Shaping a nanobody against a TlpA family reductase

The target is a TlpA family protein disulfide reductase from Halieaceae: MRARTVILLLLILAGCSPAPPPGKRLELDQLRGQWVLINYWATWCKPCRQEIPELNALASQYPEVAVLGVNFDGSLGEQLAQEVREMGIAFPVLEEDPAAALGVERPAVLPTTLVIDPQGLLRPALVGPQTLASLALASGQKKPAQGAGDSGVAHEN

The starting binder is a nanobody of 125 residues: QVQLQESGGGLVQAGGSLRLSCAASGRTFGINAVGWFRKAPGKEREFVAAIHLILNEIYYADSVKGRFAFSRDNAKNTVYLQMNSLKPEDTAVYYCVARRSSGPIKPKPSEYGYWGQGTQVTVSS

Modelled complex:
């Protein structure tokens, strides 16, 4: 009875106290002021493999857009690092699934890319494989032609 | 744009400690990495430590792991570098650096578009 009571109290304290952070996780306060794309992928997902070069190109060509990945299967540590290399991912990958923190359900279809605007609002998710052009449009990096807008750099139109 | 202001440098005996601060001001939204480089006379600029602000993950150069600790105060737009067990080899000008890119942290000076003025750290034997 006494030993079980001590174990119960330790379990309650361990469950209530902040554990060491599990690893790379989404910092919500940092998302404001930029477009954020969060791509869900898995090693068994052939369309994911096909689109990842397009996401790499977005991250390289539009560095003002934050591009992040999430392994759908929840791999961690060295296994995740190996899978990132295998998939050819050149953008950072979270270790903690951000869906709960964002207040959304995990994607049911892969690939799916979550889109967060600079005000921190979720925009419609991109379901299915994307291209550099569709990613740039969805992340505010391309505008429809005919804009009379003053852009000091017209590269994005 | 973004201005970075370092403080906390100085002269210290070997084995001692210093804490560097870097306060960011200006258009700080969308800064996704902040860190430290150092330059000793006759040497290239050397990566020391950085944080990826979206991932909340800190990276250290091998030469400082276990001795230096990086931290931040988001409310003050300030990062800190606690430098313990200092060695004469740590003598350098320390620069606070920042960038907007969300890519992986790289130890290359050209990856960082914003640089502070630097603060001198001198470790005497």
């Amino acid at each position: 009875m006494r030993a079980r009571t001590v174990i119960l109290l330790l379990l309650i304290l361990a469950g209530c106290s902040p554990a060491p952070p599990p690893g790379k996780r989404l910092e919500l306060d940092q998302l404001r002021g930029q477009w954020v794309l969060i791509n869900y992928w898995a090693t068994w997902c052939k369309p994911c493999r096909q689109e990842i070069p397009e996401l790499n190109a977005l991250a390289s060509q539009y560095p003002e857009v934050a591009v992040l990945g999430v392994n759908f299967d929840g791999s961690l540590g060295e296994q995740l690092a190996q899978e990132v290399r295998e998939m050819g991912i050149a953008f950072p990958v979270l270790e903690e699934d951000p869906a709960a923190a964002l207040g959304v359900e995990r994607p049911a279809v892969l690939p799916t890319t979550l889109v967060i605007d600079p005000q921190g609002l979720l925009r419609p998710a991109l379901v299915g494989p994307q291209t550099l052009a569709s990613l740039a449009l969805a992340s505010g990096q391309k505008k429809p032609a005919q804009g009379a807008g003053d852009s000091g750099v017209a590269h994005e139109n | 744009q973004v201005q970075l202001q370092e403080s906390g440098g100085g002269l210290v005996q070997a084995g001692g400690s210093l804490r560097l601060s870097c306060a960011a001001s200006g258009r700080t939204f969308g800064i996704n990495a902040v860190g430290w480089f150092r330059k000793a006379p006759g040497k290239e600029r050397e990566f020391v430590a950085a944080i990826h602000l979206i991932l909340n993950e800190i990276y250290y150069a091998d030469s400082v792991k276990g001795r230096f600790a990086f931290s931040r105060d988001n409310a003050k737009n300030t990062v800190y570098l606690q430098m313990n067990s200092l060695k004469p080899e740590d003598t350098a000008v320390y620069y606070c650096v920042a960038r907007r890119s969300s890519g992986p942290i790289k130890p290359k000076p050209s990856e960082y578009g914003y640089w502070g003025q630097g603060t001198q750290v001198t470790v005497s034997s």

Positions are numbered sequentially along each chain, without an antibody numbering scheme. The binder's CDR1 meets the target around Q30 to Q34. CDR2 lies along K24 to Q30 and reaches L68, P92 and L94, while CDR3 touches A66, V67 and P92.

All structures and binding effects here are computed, not measured. Each mutant is made from the best design so far, the incumbent, and compared with it.

The binder's I31, in CDR1, hydrogen-bonds through its backbone to the target's Q30. Is I to P at position 31 a favourable change? No, it is predicted to be very unfavourable, and the model cannot place the mutant reliably. Proline lacks a backbone NH and restricts the loop, either of which could disrupt that bond.

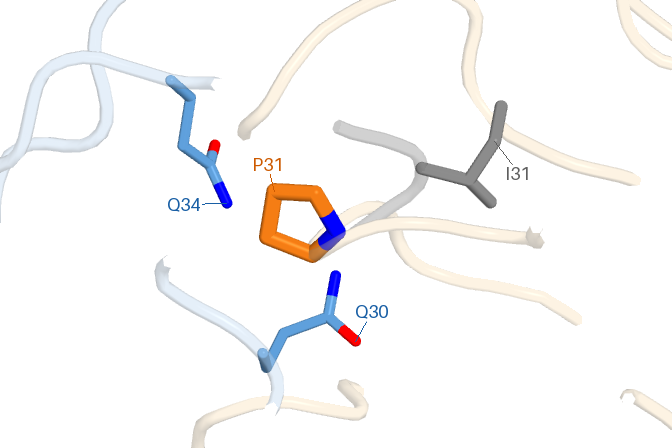
I to P at 31 near the target's Q30 and Q34, overlaid on the earlier pose, with the old side chain gray, the new one orange and target residues blue. Here and below, any dashes link polar atoms that lie close in one sampled model; some don't hold up in repeat predictions, and the text doesn't count them.

The binder's I54 pairs backbones with the target's E27 and rests on Q30 and L68, while its S102 touches A66 and hydrogen-bonds to the V67 backbone. Do I to V at position 54 and S to T at position 102 reduce affinity? Yes, predicted affinity falls sharply, with no dependable binding arrangement. Valine may underfill its site or threonine crowd its own; the pair cannot be separated.

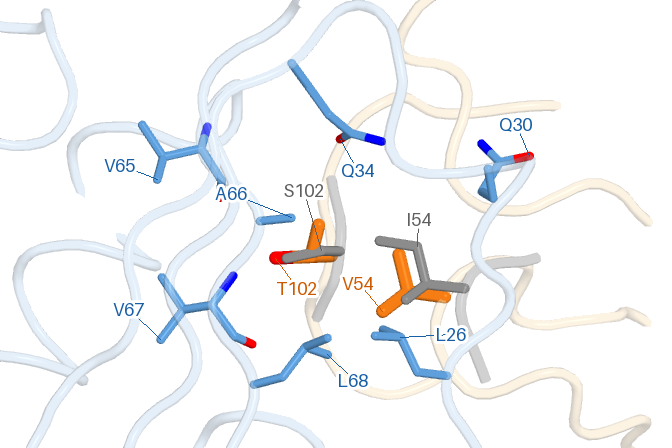
I to V at 54 and S to T at 102, overlaid on the earlier pose, near the target's Q30 and V65 to L68.

Will the target be bound less tightly after I to L at position 54, the residue lying against its Q30 and L68? No, more tightly, the model predicts. Leucine keeps the same partners, including the E27 backbone bond, so the contacts don't explain the gain; its branching may simply fit better. This mutant becomes the incumbent.

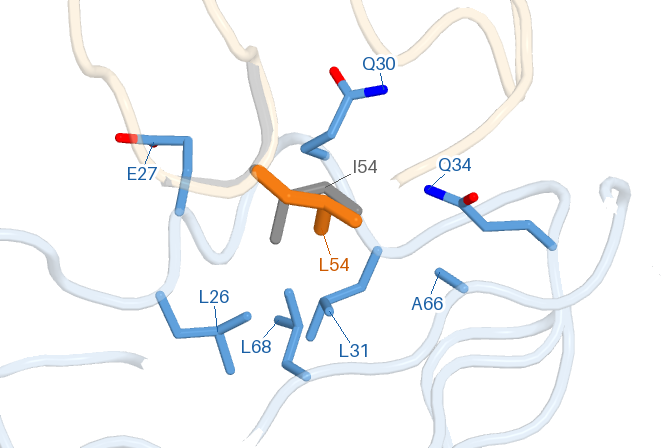
I to L at 54, with the target's L26, E27, Q30 and L68.

The binder's N32 hydrogen-bonds to the target's Q30 and Q34. Does N to G at position 32 compromise binding? Yes, severely in the prediction. Glycine makes no lasting contact, and the hydrogen bonds from the binder's I31 and S102 also vanish, although its N56 gains contact with E27. The asparagine amide probably anchors more than its own corner.

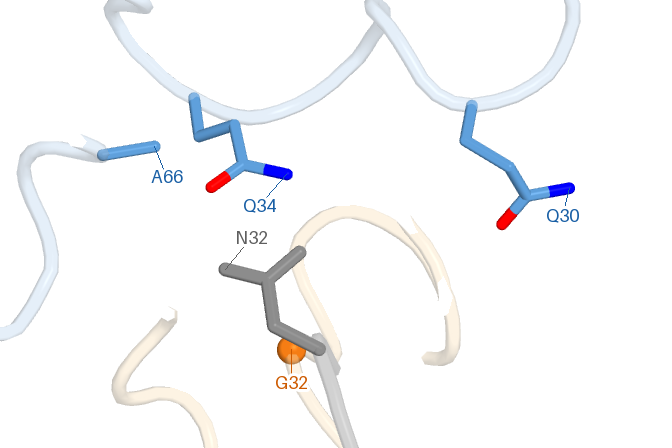
N to G at 32, with the target's Q30, Q34 and A66.

In CDR2, H52 grazes the target's P92 and L53 leans on Q30. Which way does binding move with H to Y at position 52 and L to F at position 53? Steeply downward in the model, which finds no convincing fit. Two adjacent, larger rings may be more than the loop can accommodate.

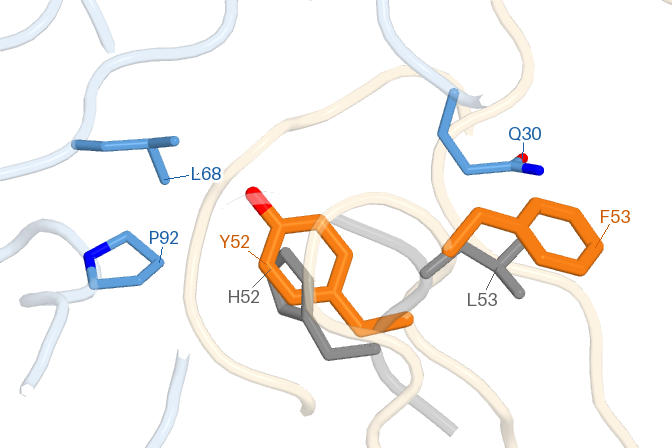
H to Y at 52 and L to F at 53, with the target's Q30, L68 and P92.

The binder's L54 sits against the target's Q30 and L68, and its L55 against K24, P92 and L94. Are L to W at position 54 and L to R at position 55 favourable? No, the predicted loss is large and the placement uncertain. Either tryptophan's bulk or arginine's charge could be unwelcome on this largely hydrophobic patch.

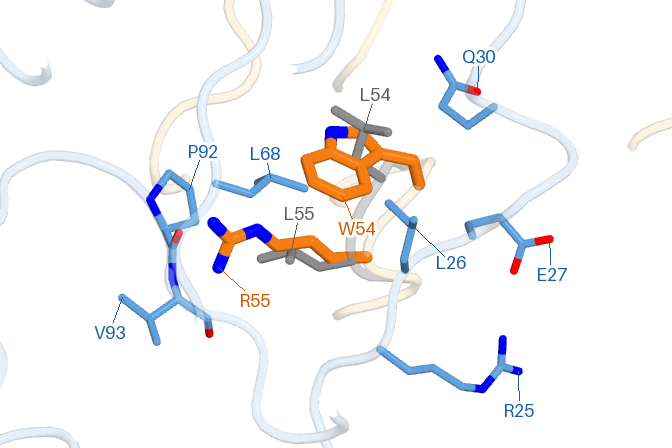
L to W at 54 and L to R at 55, overlaid on the earlier pose, near the target's E27, Q30, L68 and P92.

In the incumbent, F29 touches the target's G33, and L55 still meets K24, P92 and L94. Do F to G at position 29 and L to V at position 55 reduce affinity? No, they raise predicted affinity, and both are kept. G29 only brushes the target. V55 contacts K24, L68 and L94 and adds a backbone hydrogen bond with R25, while the binder's L54 reaches L26 and its E57 forms a salt bridge with K24. The shorter valine may let CDR2 settle closer, though neither mutation is tested alone.

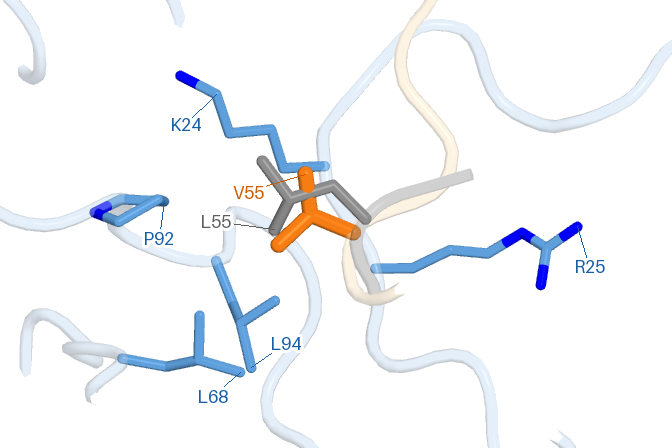
L to V at 55, with the target's K24, R25, L68, P92 and L94.

Will the target be bound less tightly after V to K at position 55, where valine meets its K24, R25, L68 and L94? Yes, far less tightly by prediction, with no trustworthy placement. A positive charge beside K24 and two leucines is a likely mismatch, consistent with the earlier arginine mutant.

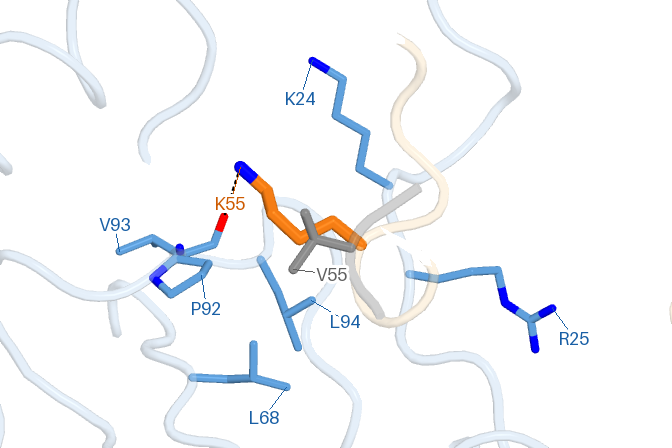
V to K at 55, with the target's K24, R25, L68 and L94.

The binder's L53 rests on the target's Q30, and its Y59 skims K24. Do L to F at position 53 and Y to S at position 59 compromise binding? Yes, modelled binding weakens. F53 still touches Q30, but S59 makes no regular contact and the binder's N32 loses its bond to Q30. The ring may disturb that glutamine, though the serine could also contribute.

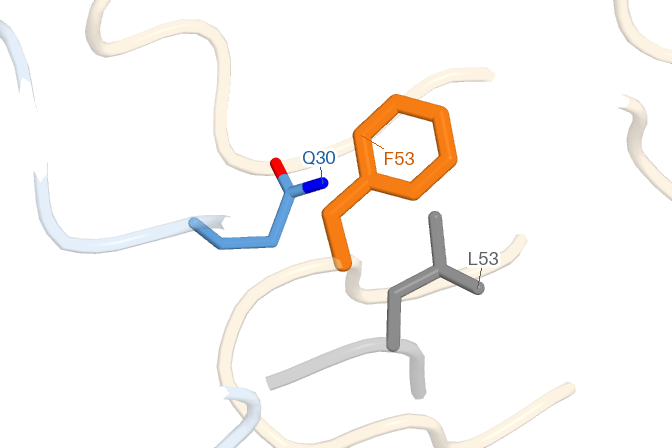
L to F at 53, with the target's Q30.

The binder's I31 and S102 hydrogen-bond to the target's Q30 and V67 backbone, respectively. Where does binding go with I to M at position 31 and S to M at position 102? Far down, in the prediction. M31 loses contact, M102 lies on V65 and A66 without the V67 bond, and the binder's N32 lets go of Q30. Methionine cannot replace serine's hydroxyl, which plausibly explains part of the loss.

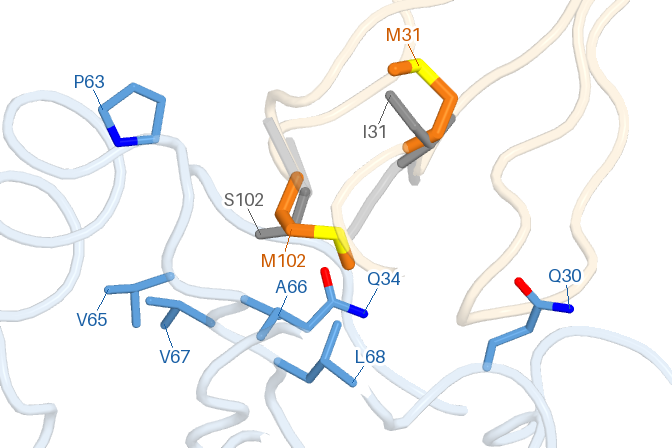
I to M at 31 and S to M at 102, with the target's Q30, Q34 and V65 to L68.

The binder's H52 and G103 both just reach the target's P92. Are H to A at position 52 and G to N at position 103 favourable? They are predicted to be neutral, so the incumbent stays. A52 loses contact, and N103 brushes the target's A59 and A90 to P92. The binder's N74 and R100 gain contacts with D29 and E64, but its V55 loses R25 and L68, so gains and losses may cancel.

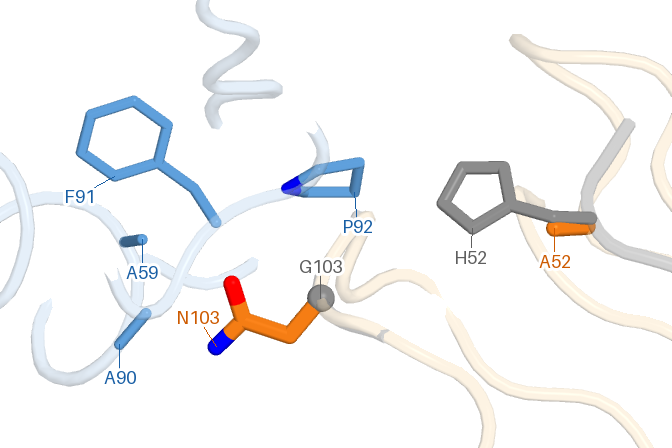
H to A at 52 and G to N at 103, with the target's A59, A90, F91 and P92.

The binder's I58 has no persistent contact with the target. Does I to T at position 58 reduce affinity? No, predicted affinity is about unchanged, and the mutation is not kept. Threonine also stays clear of the target, which probably explains the tolerance.

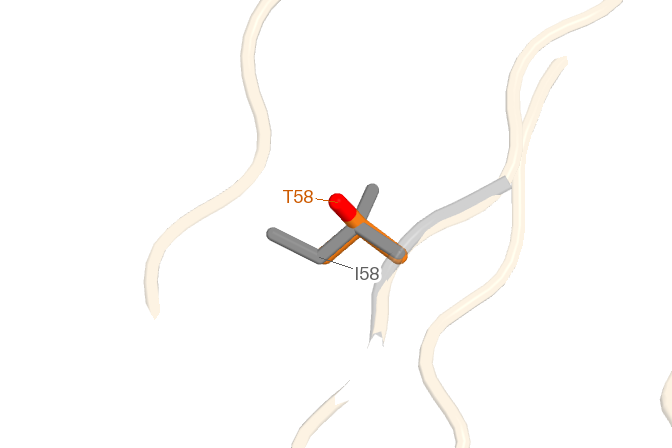
I to T at 58, with no target residue close enough to draw.

The binder's A33 makes no regular target contact, and its G103 grazes P92. Will the target be bound less tightly after A to V at position 33 and G to A at position 103? No, tighter binding is predicted, and this becomes the incumbent. Neither residue gains a partner, but the binder's P104 now reaches the target's F91. One or both mutations may steady the loops, an effect the contacts cannot establish.

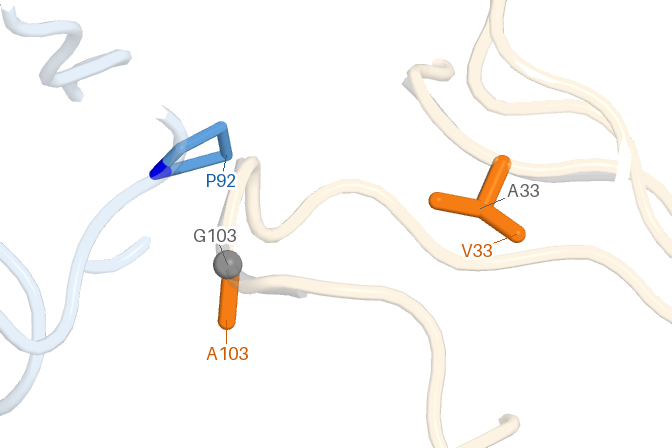
A to V at 33 and G to A at 103, with the target's P92.

The binder's N56 lies on the target's R25 and E27 and hydrogen-bonds to E27, while its Y59 now makes no sustained contact. Do N to Q at position 56 and Y to F at position 59 compromise binding? No, the mutant about matches the incumbent in the model and does not replace it. Q56 hydrogen-bonds to both R25 and E27, and F59 stays away. The longer amide seems to do much the same job.

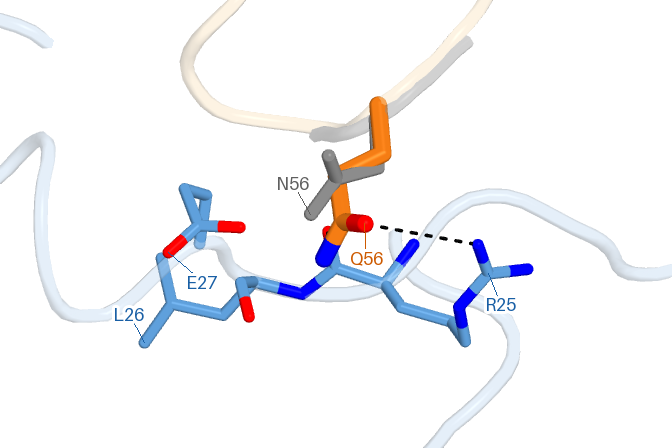
N to Q at 56, with the target's R25, L26 and E27.

The binder's G29 skims the target's R32 and G33, and its P104 sits on F91 and P92. Which way do G to P at position 29 and P to N at position 104 move binding? Sharply downward, by prediction. P29 just reaches G33, and N104 pairs backbones with A90 and touches F91 but leaves P92. The binder's I31 and N32 lose their Q30 bonds, and its N56 leaves R25. Stiffening one loop while loosening another may shift the whole interface.

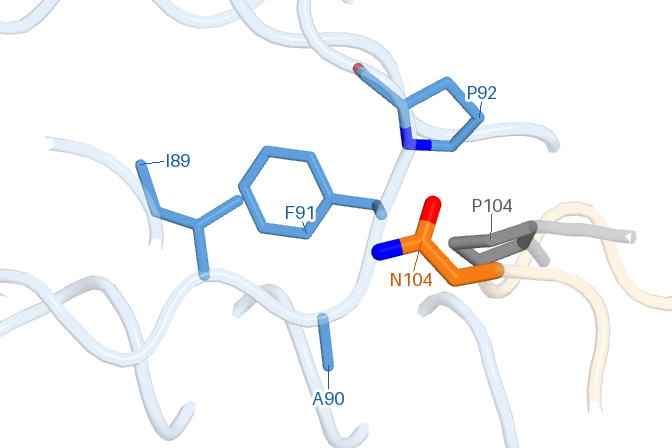
P to N at 104, with the target's I89 to P92.

The binder's G30 lightly touches the target's Q30 and R32 to Q34, and its I31 bonds to Q30. Are G to F at position 30 and I to T at position 31 favourable? No, the computed effect is unfavourable. F30 lies against G33, Q34 and E64, and T31 keeps the backbone bond, so the contacts offer no clear explanation.

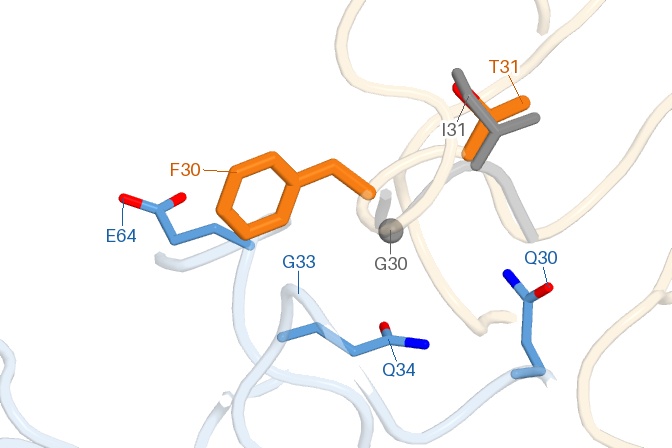
G to F at 30 and I to T at 31, with the target's Q30, G33, Q34 and E64.

The binder's G30 sits near the target's Q34, and its N56 meets R25 and E27. Do G to N at position 30 and N to S at position 56 reduce affinity? Yes, predicted affinity drops. N30 rests on Q34, and S56 keeps asparagine's contacts, including the E27 bond. That points tentatively to the lost glycine.

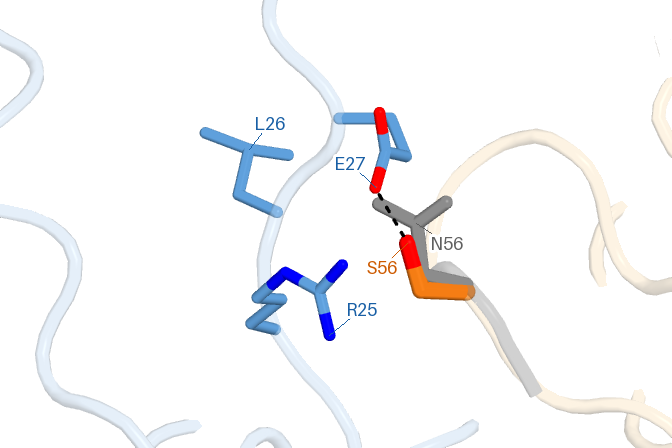
N to S at 56, with the target's R25, L26 and E27.

Will the target be bound less tightly after G to F at position 30 alone, where glycine brushes its Q30 and R32 to Q34? Yes, less tightly in the model. The ring reaches E64, but the binder's N32 loses its bond to Q30 and its N56 the bond to E27. All three mutants at this position decline, suggesting that the loop needs glycine's small size or flexibility.

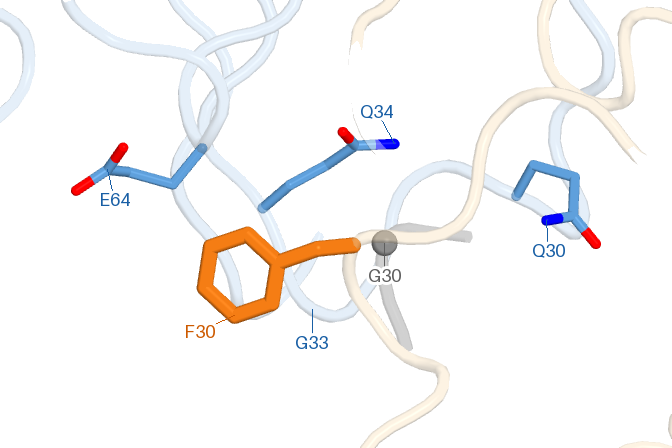
G to F at 30, with the target's Q30, G33, Q34 and E64.

The best design carries F to G at position 29, A to V at 33, I to L at 54, L to V at 55 and G to A at 103. It is predicted to bind far better than the start, with a confidently modelled interface.

Its sequence is: QVQLQESGGGLVQAGGSLRLSCAASGRTGGINVVGWFRKAPGKEREFVAAIHLLVNEIYYADSVKGRFAFSRDNAKNTVYLQMNSLKPEDTAVYYCVARRSSAPIKPKPSEYGYWGQGTQVTVSS

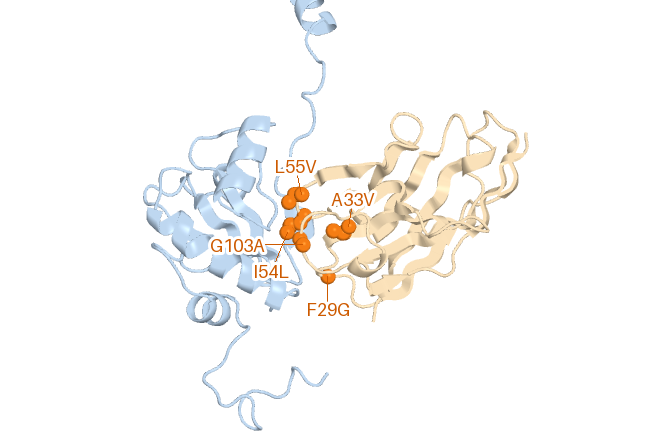
The final complex, with the target pale blue, the binder pale orange and side chains that differ from the start as orange spheres.

The predictions favour a binder whose CDR2 pairs backbones with the target's R25 and E27, with leucine at 54 and valine at 55 covering L26, L68 and L94. Alongside them sit a polar residue at 56 for E27 and glutamate at 57 for K24. The target's Q30 is held by the binder's L53, the backbone of 31 and an asparagine at 32 that also bonds to Q34. In CDR3, the favoured residues are serine at 102 for the V67 backbone and proline at 104 against F91 and P92.

The modelled results argue for keeping glycine at 30 and against proline at 31, removal of the amide at 32 and positive charge at 55. Large rings at 52 to 54 also look risky, though they appear only in paired mutations. Extra contacts are not expected to help when they cost the hydrogen bonds to the target's Q30.